Researcher: The target is an SMI1/KNR4 family protein from Megamonas, possibly one domain of it: MNIEFMLKNFNIEKEKGATKEEITIAEKIYNFVLPNFYKEMLIFSNGMDIDSIVGEENFISLFGLKRIYEDNRDLYETSIYLPGFLVIGCTGGEEVLVVEQKKQTKKIYIYDDDALFPNEETFVVVNIEKWFLNGCPMGEELYKCIY

The starting design is a 94-residue minibinder: GKEEKRIARDLVRRKRSATRQINLSEALLANPELQNVKTLEEVLFRLVRAAEILRKVIKRKPGGKATPSEQAILDIADELRIELTAALEEAKAQ

Folding the sequences together gives this model.
């Protein structure tokens, strides 16, 4: 996956990237499994805020390793309400970005943040590459990025 | 810094979410024909979760204190939680 190409048209508040060793240690200490695609994003930037292009007031916050652990433990309580998943980001609206805890996936689940529980009808599944290449749309435009 | 900016963004989002669930709860309470067990359980759950998350994000602020606006949202949510719980118990008795 070419992270720089996916992000070239976005205005990004980048952080220092995580090393592969830091990610491996975090998975062990925090007791979670991250998809390989998200590990690539963490190597590029250990969390980042992505602002929309001119004319819109949208943003996406992608979580770094520490925030993934803390927010899933403290805010979302994902081990209780959506076991086997992790919240790895949020939008400027009401949505959270969720992934399965499995190495081989490019799926992102988009949930309304107060409906985070096991119900297939409360989320939309998108392909991460399609979603970014289409400008990270929300609402009706999500159908262009459906998995 | 960046952490303070992230907390501020989270607060805006959580206030909006809690306000939306307040509005949904008020609409449901005003429409008795919609007050079946399944609907009441879902709306009550979403309201409680939105309020709990807002409260947790408030605690992350410097000082950890709600503004009057934030406190008003939490107070309204708590009153609606009580009303929805009573409506749910009544619906279960049907």
């Amino acid at each position: 996956m070419n992270i720089e190409f996916m992000l070239k048209n976005f205005n990004i508040e980048k952080e220092k990237g995580a090393t592969k060793e830091e990610i491996t240690i975090a998975e062990k200490i925090y007791n979670f499994v991250l998809p390989n695609f998200y590990k690539e994003m963490l190597i590029f930037s250990n969390g980042m805020d992505i602002d929309s292009i001119v004319g819109e007031e949208n943003f996406i916050s992608l979580f770094g390793l520490k925030r993934i652990y803390e927010d899933n433990r403290d805010l979302y309580e994902t081990s209780i309400y959506l076991p086997g998943f992790l919240v790895i980001g949020c939008t400027g609206g009401e949505e959270v970005l969720v992934v399965e805890q499995k190495k081989q996936t490019k799926k992102i689940y988009i949930y309304d943040d107060d409906a985070l529980f096991p119900n297939e009808e409360t989320f939309v599944v998108v392909n991460i590459e399609k979603w970014f290449l289409n400008g990270c749309p929300m609402g009706e435009e999500l159908y262009k990025c459906i998995y | 810094g960046k952490e303070e900016k992230r907390i501020a963004r989270d607060l805006v989002r959580r206030k909006r979410s809690a306000t939306r669930q307040i509005n949904l709860s008020e609409a449901l309470l005003a429409n008795p024909e919609l007050q079946n067990v399944k609907t009441l359980e879902e709306v009550l759950f979403r309201l409680v979760r939105a309020a709990e998350i807002l409260r947790k994000v408030i605690k992350r602020k410097p000082g950890g204190k709600a503004t009057p606006s934030e406190q008003a949202i939490l107070d309204i949510a708590d009153e609606l939680r009580i009303e929805l719980t009573a409506a749910l118990e009544e619906a279960k008795a049907q």

What does the site look like?

Modeller: It is largely acidic, with hydrophobic spots such as target Phe59, Leu75, Tyr81 and Phe117, and the binder meets it with its first two helices. All the structures and binding effects here are computed predictions rather than laboratory measurements. Each trial changes binder residues in the reference, meaning the best design so far, and is compared with it.

Researcher: What does leucine in place of Arg49 do?

Modeller: Arg49, on helix 2, hydrogen-bonds to the backbone of target Leu75 and Tyr76, forms a salt bridge with Glu77 and rests against Tyr81. The change is predicted to be deleterious, and the binder has no reliable placement. The likely cost is those polar links, which leucine cannot make.

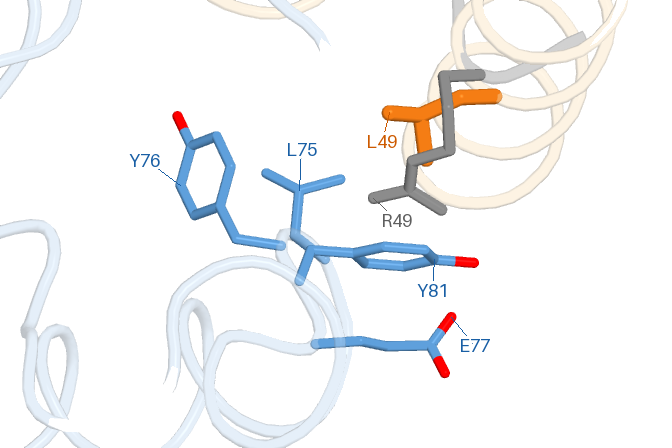
Leucine (orange) in place of Arg49 (gray), with target Leu75, Tyr76, Glu77 and Tyr81 in blue. The close-ups each come from a single predicted structure, whose polar contacts are dashed; some don't hold up in repeat predictions, and the text doesn't count them.

Researcher: And valine in place of Arg9, with leucine in place of Arg16?

Modeller: Both sit on helix 1. Arg9 pairs with target Asp49 and Asp51 and touches Phe59, while Arg16 bonds to the target's Gly92 backbone and lies against Glu94. The pair is predicted to be strongly deleterious, leaving the docking uncertain. Removing two positive charges from an acidic site probably hurts, though their shares cannot be separated.

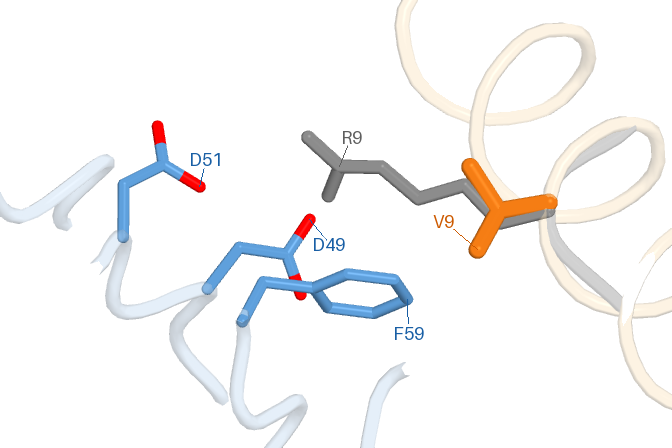
Valine in place of Arg9, overlaid on the reference pose, with target Asp49, Asp51 and Phe59.

Researcher: What about leucine in place of Arg60?

Modeller: Arg60, on helix 2, forms a salt bridge with target Asp71 and leans on Leu75. This is predicted to be deleterious. Leucine keeps no lasting contact, suggesting that the position needs arginine's reach and charge.

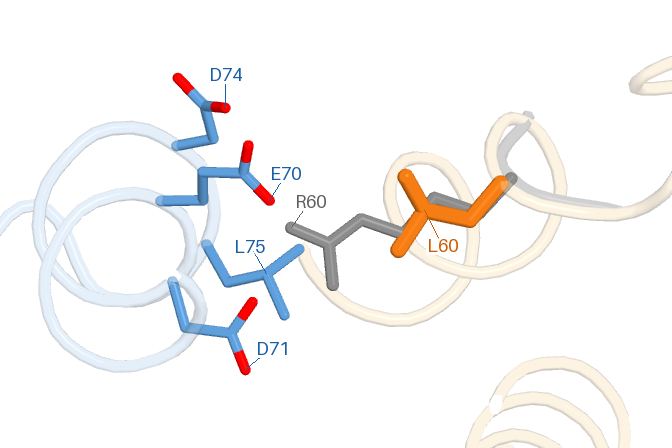
Leucine in place of Arg60, with target Asp71, Asp74 and Leu75.

Researcher: And valine in place of Arg60, with tyrosine in place of Lys5?

Modeller: Lys5, on helix 1, pairs with target Glu13, as Arg60 does with target Asp71. Together the changes are predicted to be deleterious, and no dependable pose emerges. Neither new side chain can form a salt bridge, which may explain it.

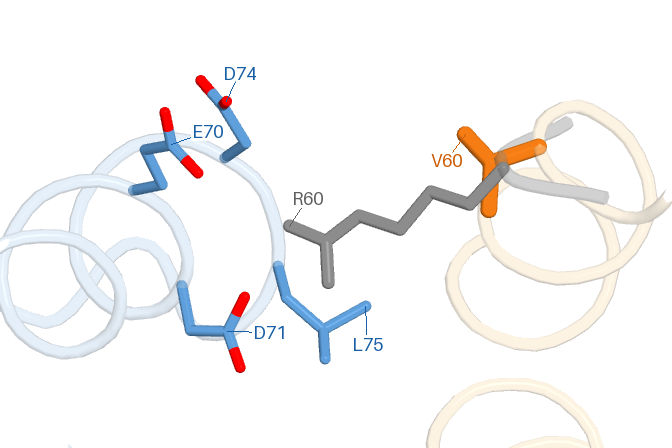
Valine in place of Arg60, with target Asp71, Asp74 and Leu75.

Researcher: How about tyrosine in place of both Arg9 and Lys56?

Modeller: Arg9 holds target Asp49 and Asp51. Lys56, on helix 2, bonds to the target's Asp74 backbone, touches Leu75 and pairs with Glu77. The trial is predicted to be strongly deleterious. Its geometry is unresolved, but neutral rings plausibly substitute poorly for positive groups among these acids.

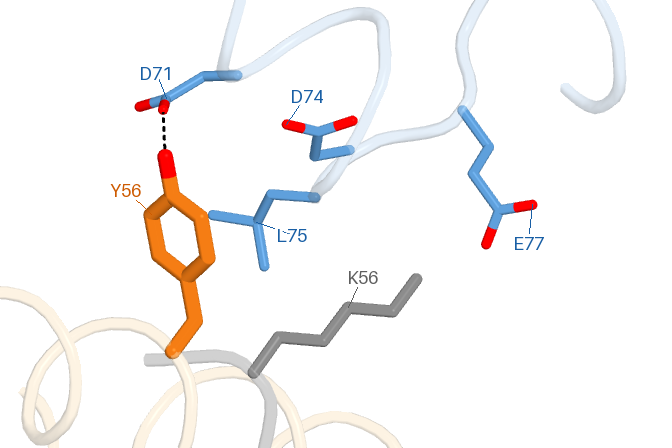
Tyrosine in place of Lys56, with target Asp74, Leu75 and Glu77.

Researcher: What of isoleucine in place of Glu42, with glycine in place of Ala50?

Modeller: On helix 2, Glu42 has no stable target contact and Ala50 only grazes target Asp114. The combination is predicted to be beneficial and becomes the reference. The new residues engage no more than the old, though binder Arg49 now lies against target Asp114. Shedding a negative charge might help, but the contacts do not settle which change matters.

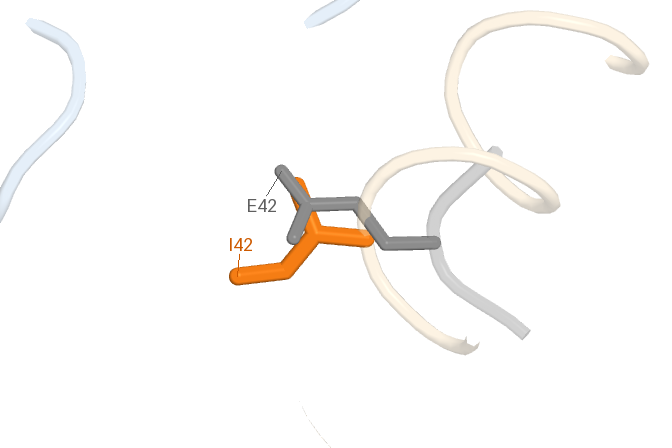
Isoleucine in place of Glu42, with no target residue near enough to draw.

Researcher: Then arginine in place of Gly50, with histidine in place of Lys56?

Modeller: Gly50 brushes target Asp114, and Lys56 engages target Asp74, Leu75 and Glu77. This pairing is predicted to be strongly deleterious, with no trustworthy pose. Arginine may crowd the interface, or the shorter, mostly neutral histidine may fail to replace lysine.

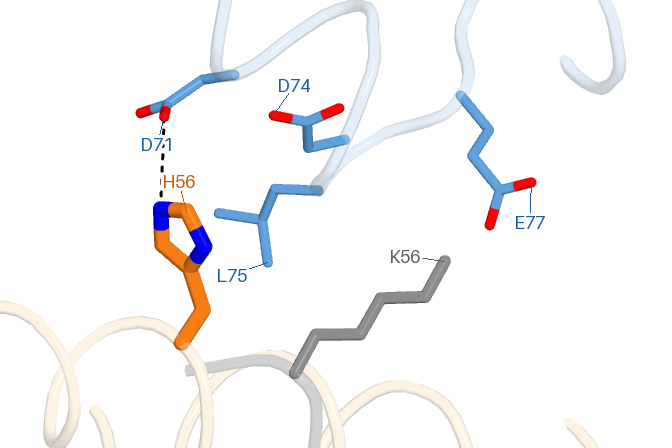
Histidine in place of Lys56, with target Asp74, Leu75 and Glu77.

Researcher: And tyrosine in place of Arg6, with asparagine in place of Arg20?

Modeller: On helix 1, Arg6 lies against the like-charged target Arg67, and Arg20 pairs with target Glu94. The result is predicted to be neutral, so the reference stands. Tyrosine still touches target Arg67, asparagine hydrogen-bonds to target Glu94, and binder Lys5 gains a salt bridge to target Asp49. Both positions may be tolerant, or their effects may cancel.

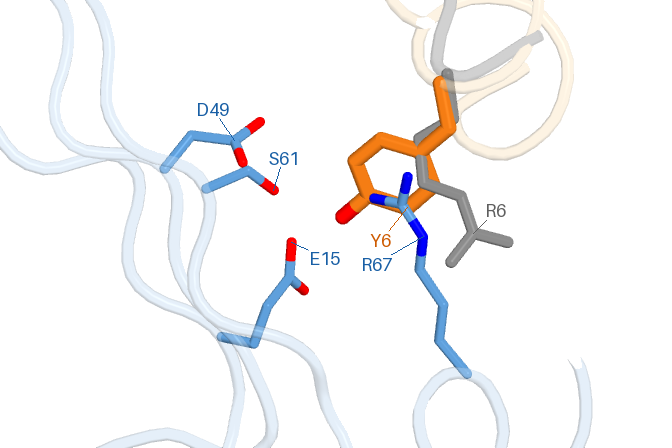
Tyrosine in place of Arg6, with target Glu15, Asp49 and Arg67.

Researcher: What about isoleucine in place of Arg9, with phenylalanine in place of Arg49?

Modeller: Here Arg9 meets target Asp49 and Phe59, while Arg49 spans target Leu75 to Glu77, Tyr81 and Asp114. Replacing both is predicted to be strongly deleterious, and the binder's position becomes uncertain. As with the earlier changes at these positions, hydrophobic bulk seems unable to stand in for charged contacts.

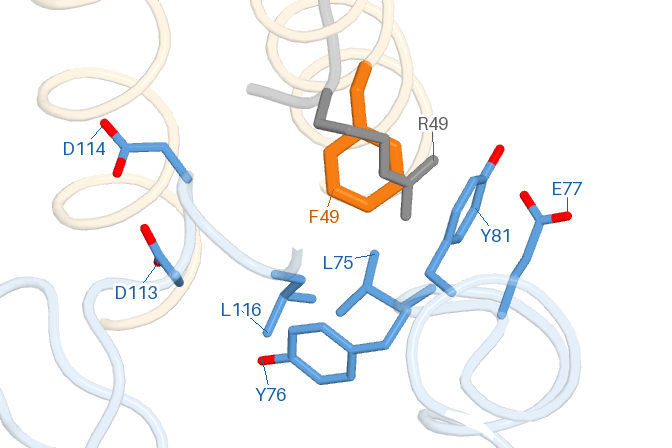
Phenylalanine in place of Arg49, with target Leu75, Tyr76, Glu77 and Tyr81.

Researcher: And phenylalanine in place of Arg13, with tryptophan in place of Arg60?

Modeller: Arg13, on helix 1, touches target Cys90 and Gly92 and bonds to the backbone of Thr91, Gly93 and Glu95. Arg60 pairs with target Asp71 and Asp74 beside Leu75. The trial is predicted to be strongly deleterious. Phenylalanine meets target Phe59 and Gly92, and tryptophan and binder Ile53 meet target Leu75, but this packing apparently cannot repay the lost polar bonds.

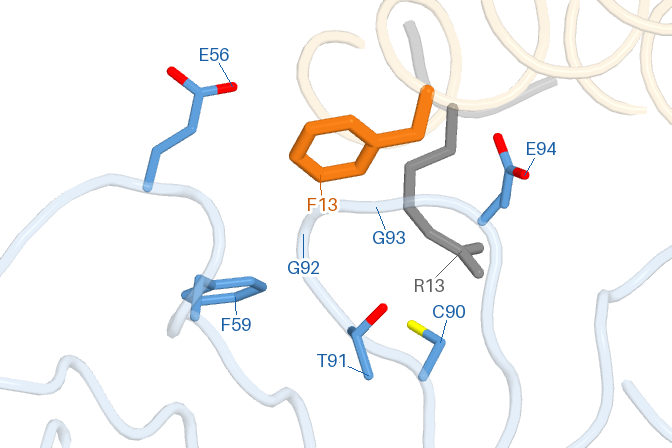
Phenylalanine in place of Arg13, with target Phe59, Cys90 and Gly92.

Researcher: What does histidine in place of Arg46 do?

Modeller: Arg46, on helix 2, forms salt bridges with target Asp112 and Asp114 and touches Ala115. The change is predicted to be deleterious. Histidine stays against target Asp114 and Ala115 but makes neither bridge, which is the likely cost. Binder Ser17 also loses its hydrogen bond to target Asp113.

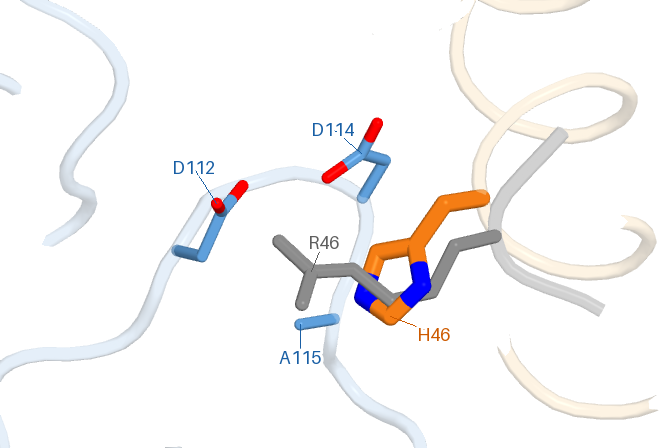
Histidine in place of Arg46, with target Asp112, Asp114 and Ala115.

Researcher: And phenylalanine in place of Arg13 by itself?

Modeller: Arg13 again starts with its bonds to the target backbone. Alone, this change is predicted to be strongly deleterious. The ring nestles among target Cys90, Thr91, Glu94, Glu95 and Val96, while binder Arg46 loses its bridge to target Asp112. Filling the space seems insufficient without hydrogen-bond donors.

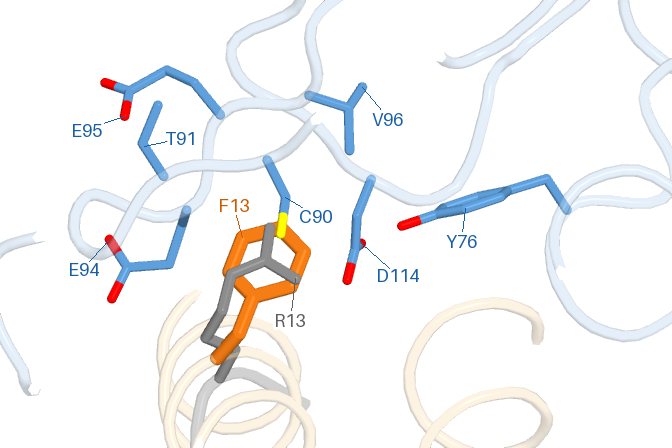
Phenylalanine in place of Arg13, with target Cys90, Thr91, Glu94, Glu95 and Val96.

Researcher: How about glycine in place of Arg60?

Modeller: Arg60 engages target Asp71, Asp74 and Leu75. Removing its side chain is predicted to be strongly deleterious. Glycine holds none of those contacts, and its flexibility may also loosen the helix.

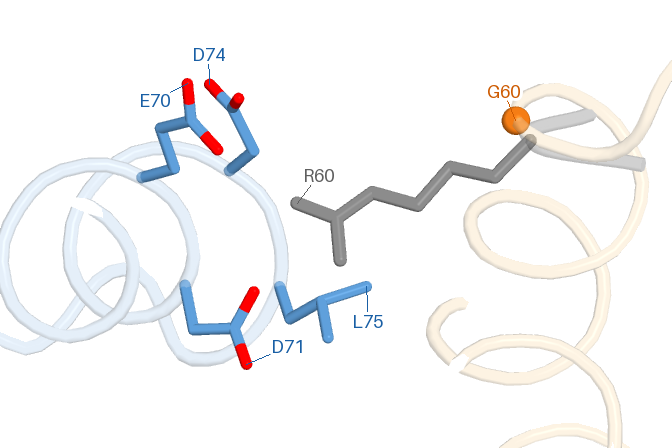
Glycine in place of Arg60, with target Asp71, Asp74 and Leu75.

Researcher: And alanine in place of Arg60, with isoleucine in place of Lys38?

Modeller: Lys38, on helix 2, pairs with target Glu121, and Arg60 has the same partners as before. This is predicted to be strongly deleterious, with no settled pose. Alanine suits helices, so lost salt bridges are the likelier cause, though Lys38's part is unknown.

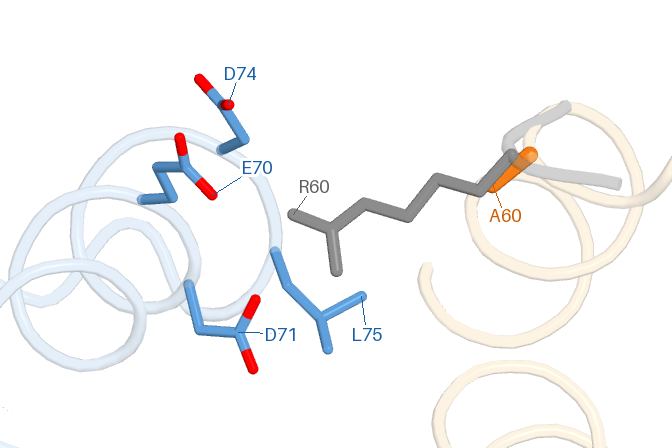
Alanine in place of Arg60, with target Asp71, Asp74 and Leu75.

Researcher: What about serine in place of Gln21?

Modeller: Gln21, on helix 1, lies against target Asp114 and hydrogen-bonds to it. Serine is predicted to be beneficial and joins the reference. It keeps the bond with less bulk, perhaps letting the helix settle differently. Binder Arg20 now rests on target Glu94, and binder Arg13 trades its bond to target Gly93 for packing.

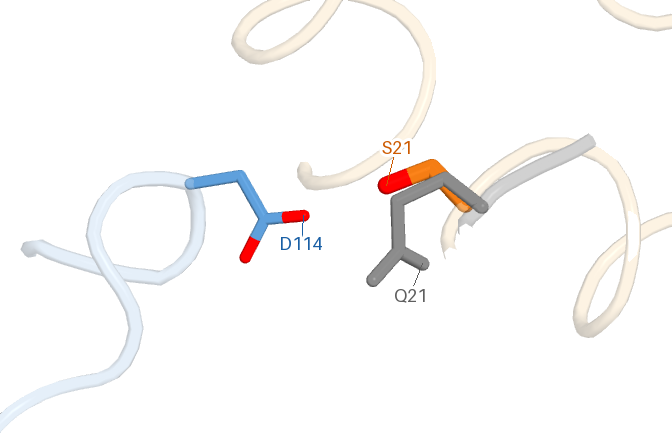
Serine in place of Gln21, with target Asp114.

Researcher: And leucine in place of Arg14?

Modeller: Arg14, on helix 1, presses on target Asp113 and forms a salt bridge with it. The change is predicted to be beneficial and is carried forward. Leucine only skims that aspartate, but binder Arg13 takes over the bridge and gains a hydrogen bond to target Tyr76. The neighbouring arginines may have been competing for one acid.

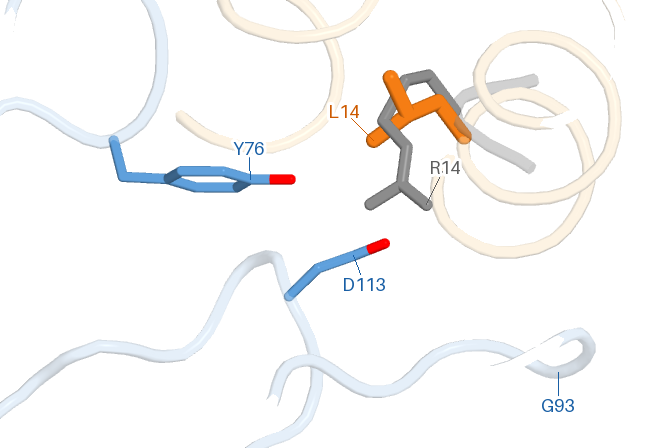
Leucine in place of Arg14, with target Tyr76, Gly93 and Asp113.

Researcher: Which design is best overall?

Modeller: The one carrying Leu14, Ser21, Ile42 and Gly50. That set is predicted to be strongly beneficial relative to the start, with a confidently modelled interface: GKEEKRIARDLVRLKRSATRSINLSEALLANPELQNVKTLEIVLFRLVRGAEILRKVIKRKPGGKATPSEQAILDIADELRIELTAALEEAKAQ

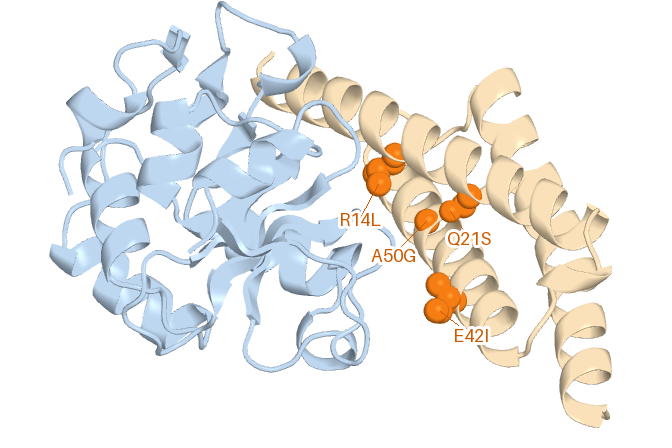
The final complex, with the target pale blue, the binder pale orange and side chains that differ from the start as orange spheres.

Researcher: So what does this target want from a binder?

Modeller: The predictions favor long, positive side chains that reach particular acids and backbone oxygens. Single changes make the clearest case for binder Arg13, Arg46, Arg49 and Arg60, whose target partners include Asp113, Asp112, Glu77 and Asp71 respectively. Binder Arg9, Arg16 and Lys56 look useful too, but only from combined changes. Binder Phe45, Ile53 and Val57 cover hydrophobic spots around target Tyr81 and Leu75, though no trial varies them.

Charge is not favored everywhere: the binder does better with leucine at 14 and a small hydrogen-bonding residue at 21, and with Ile42 and Gly50 taken together. What the predictions argue against is trading the anchoring arginines for hydrophobic, aromatic or very small residues, even where the replacement still packs against the target.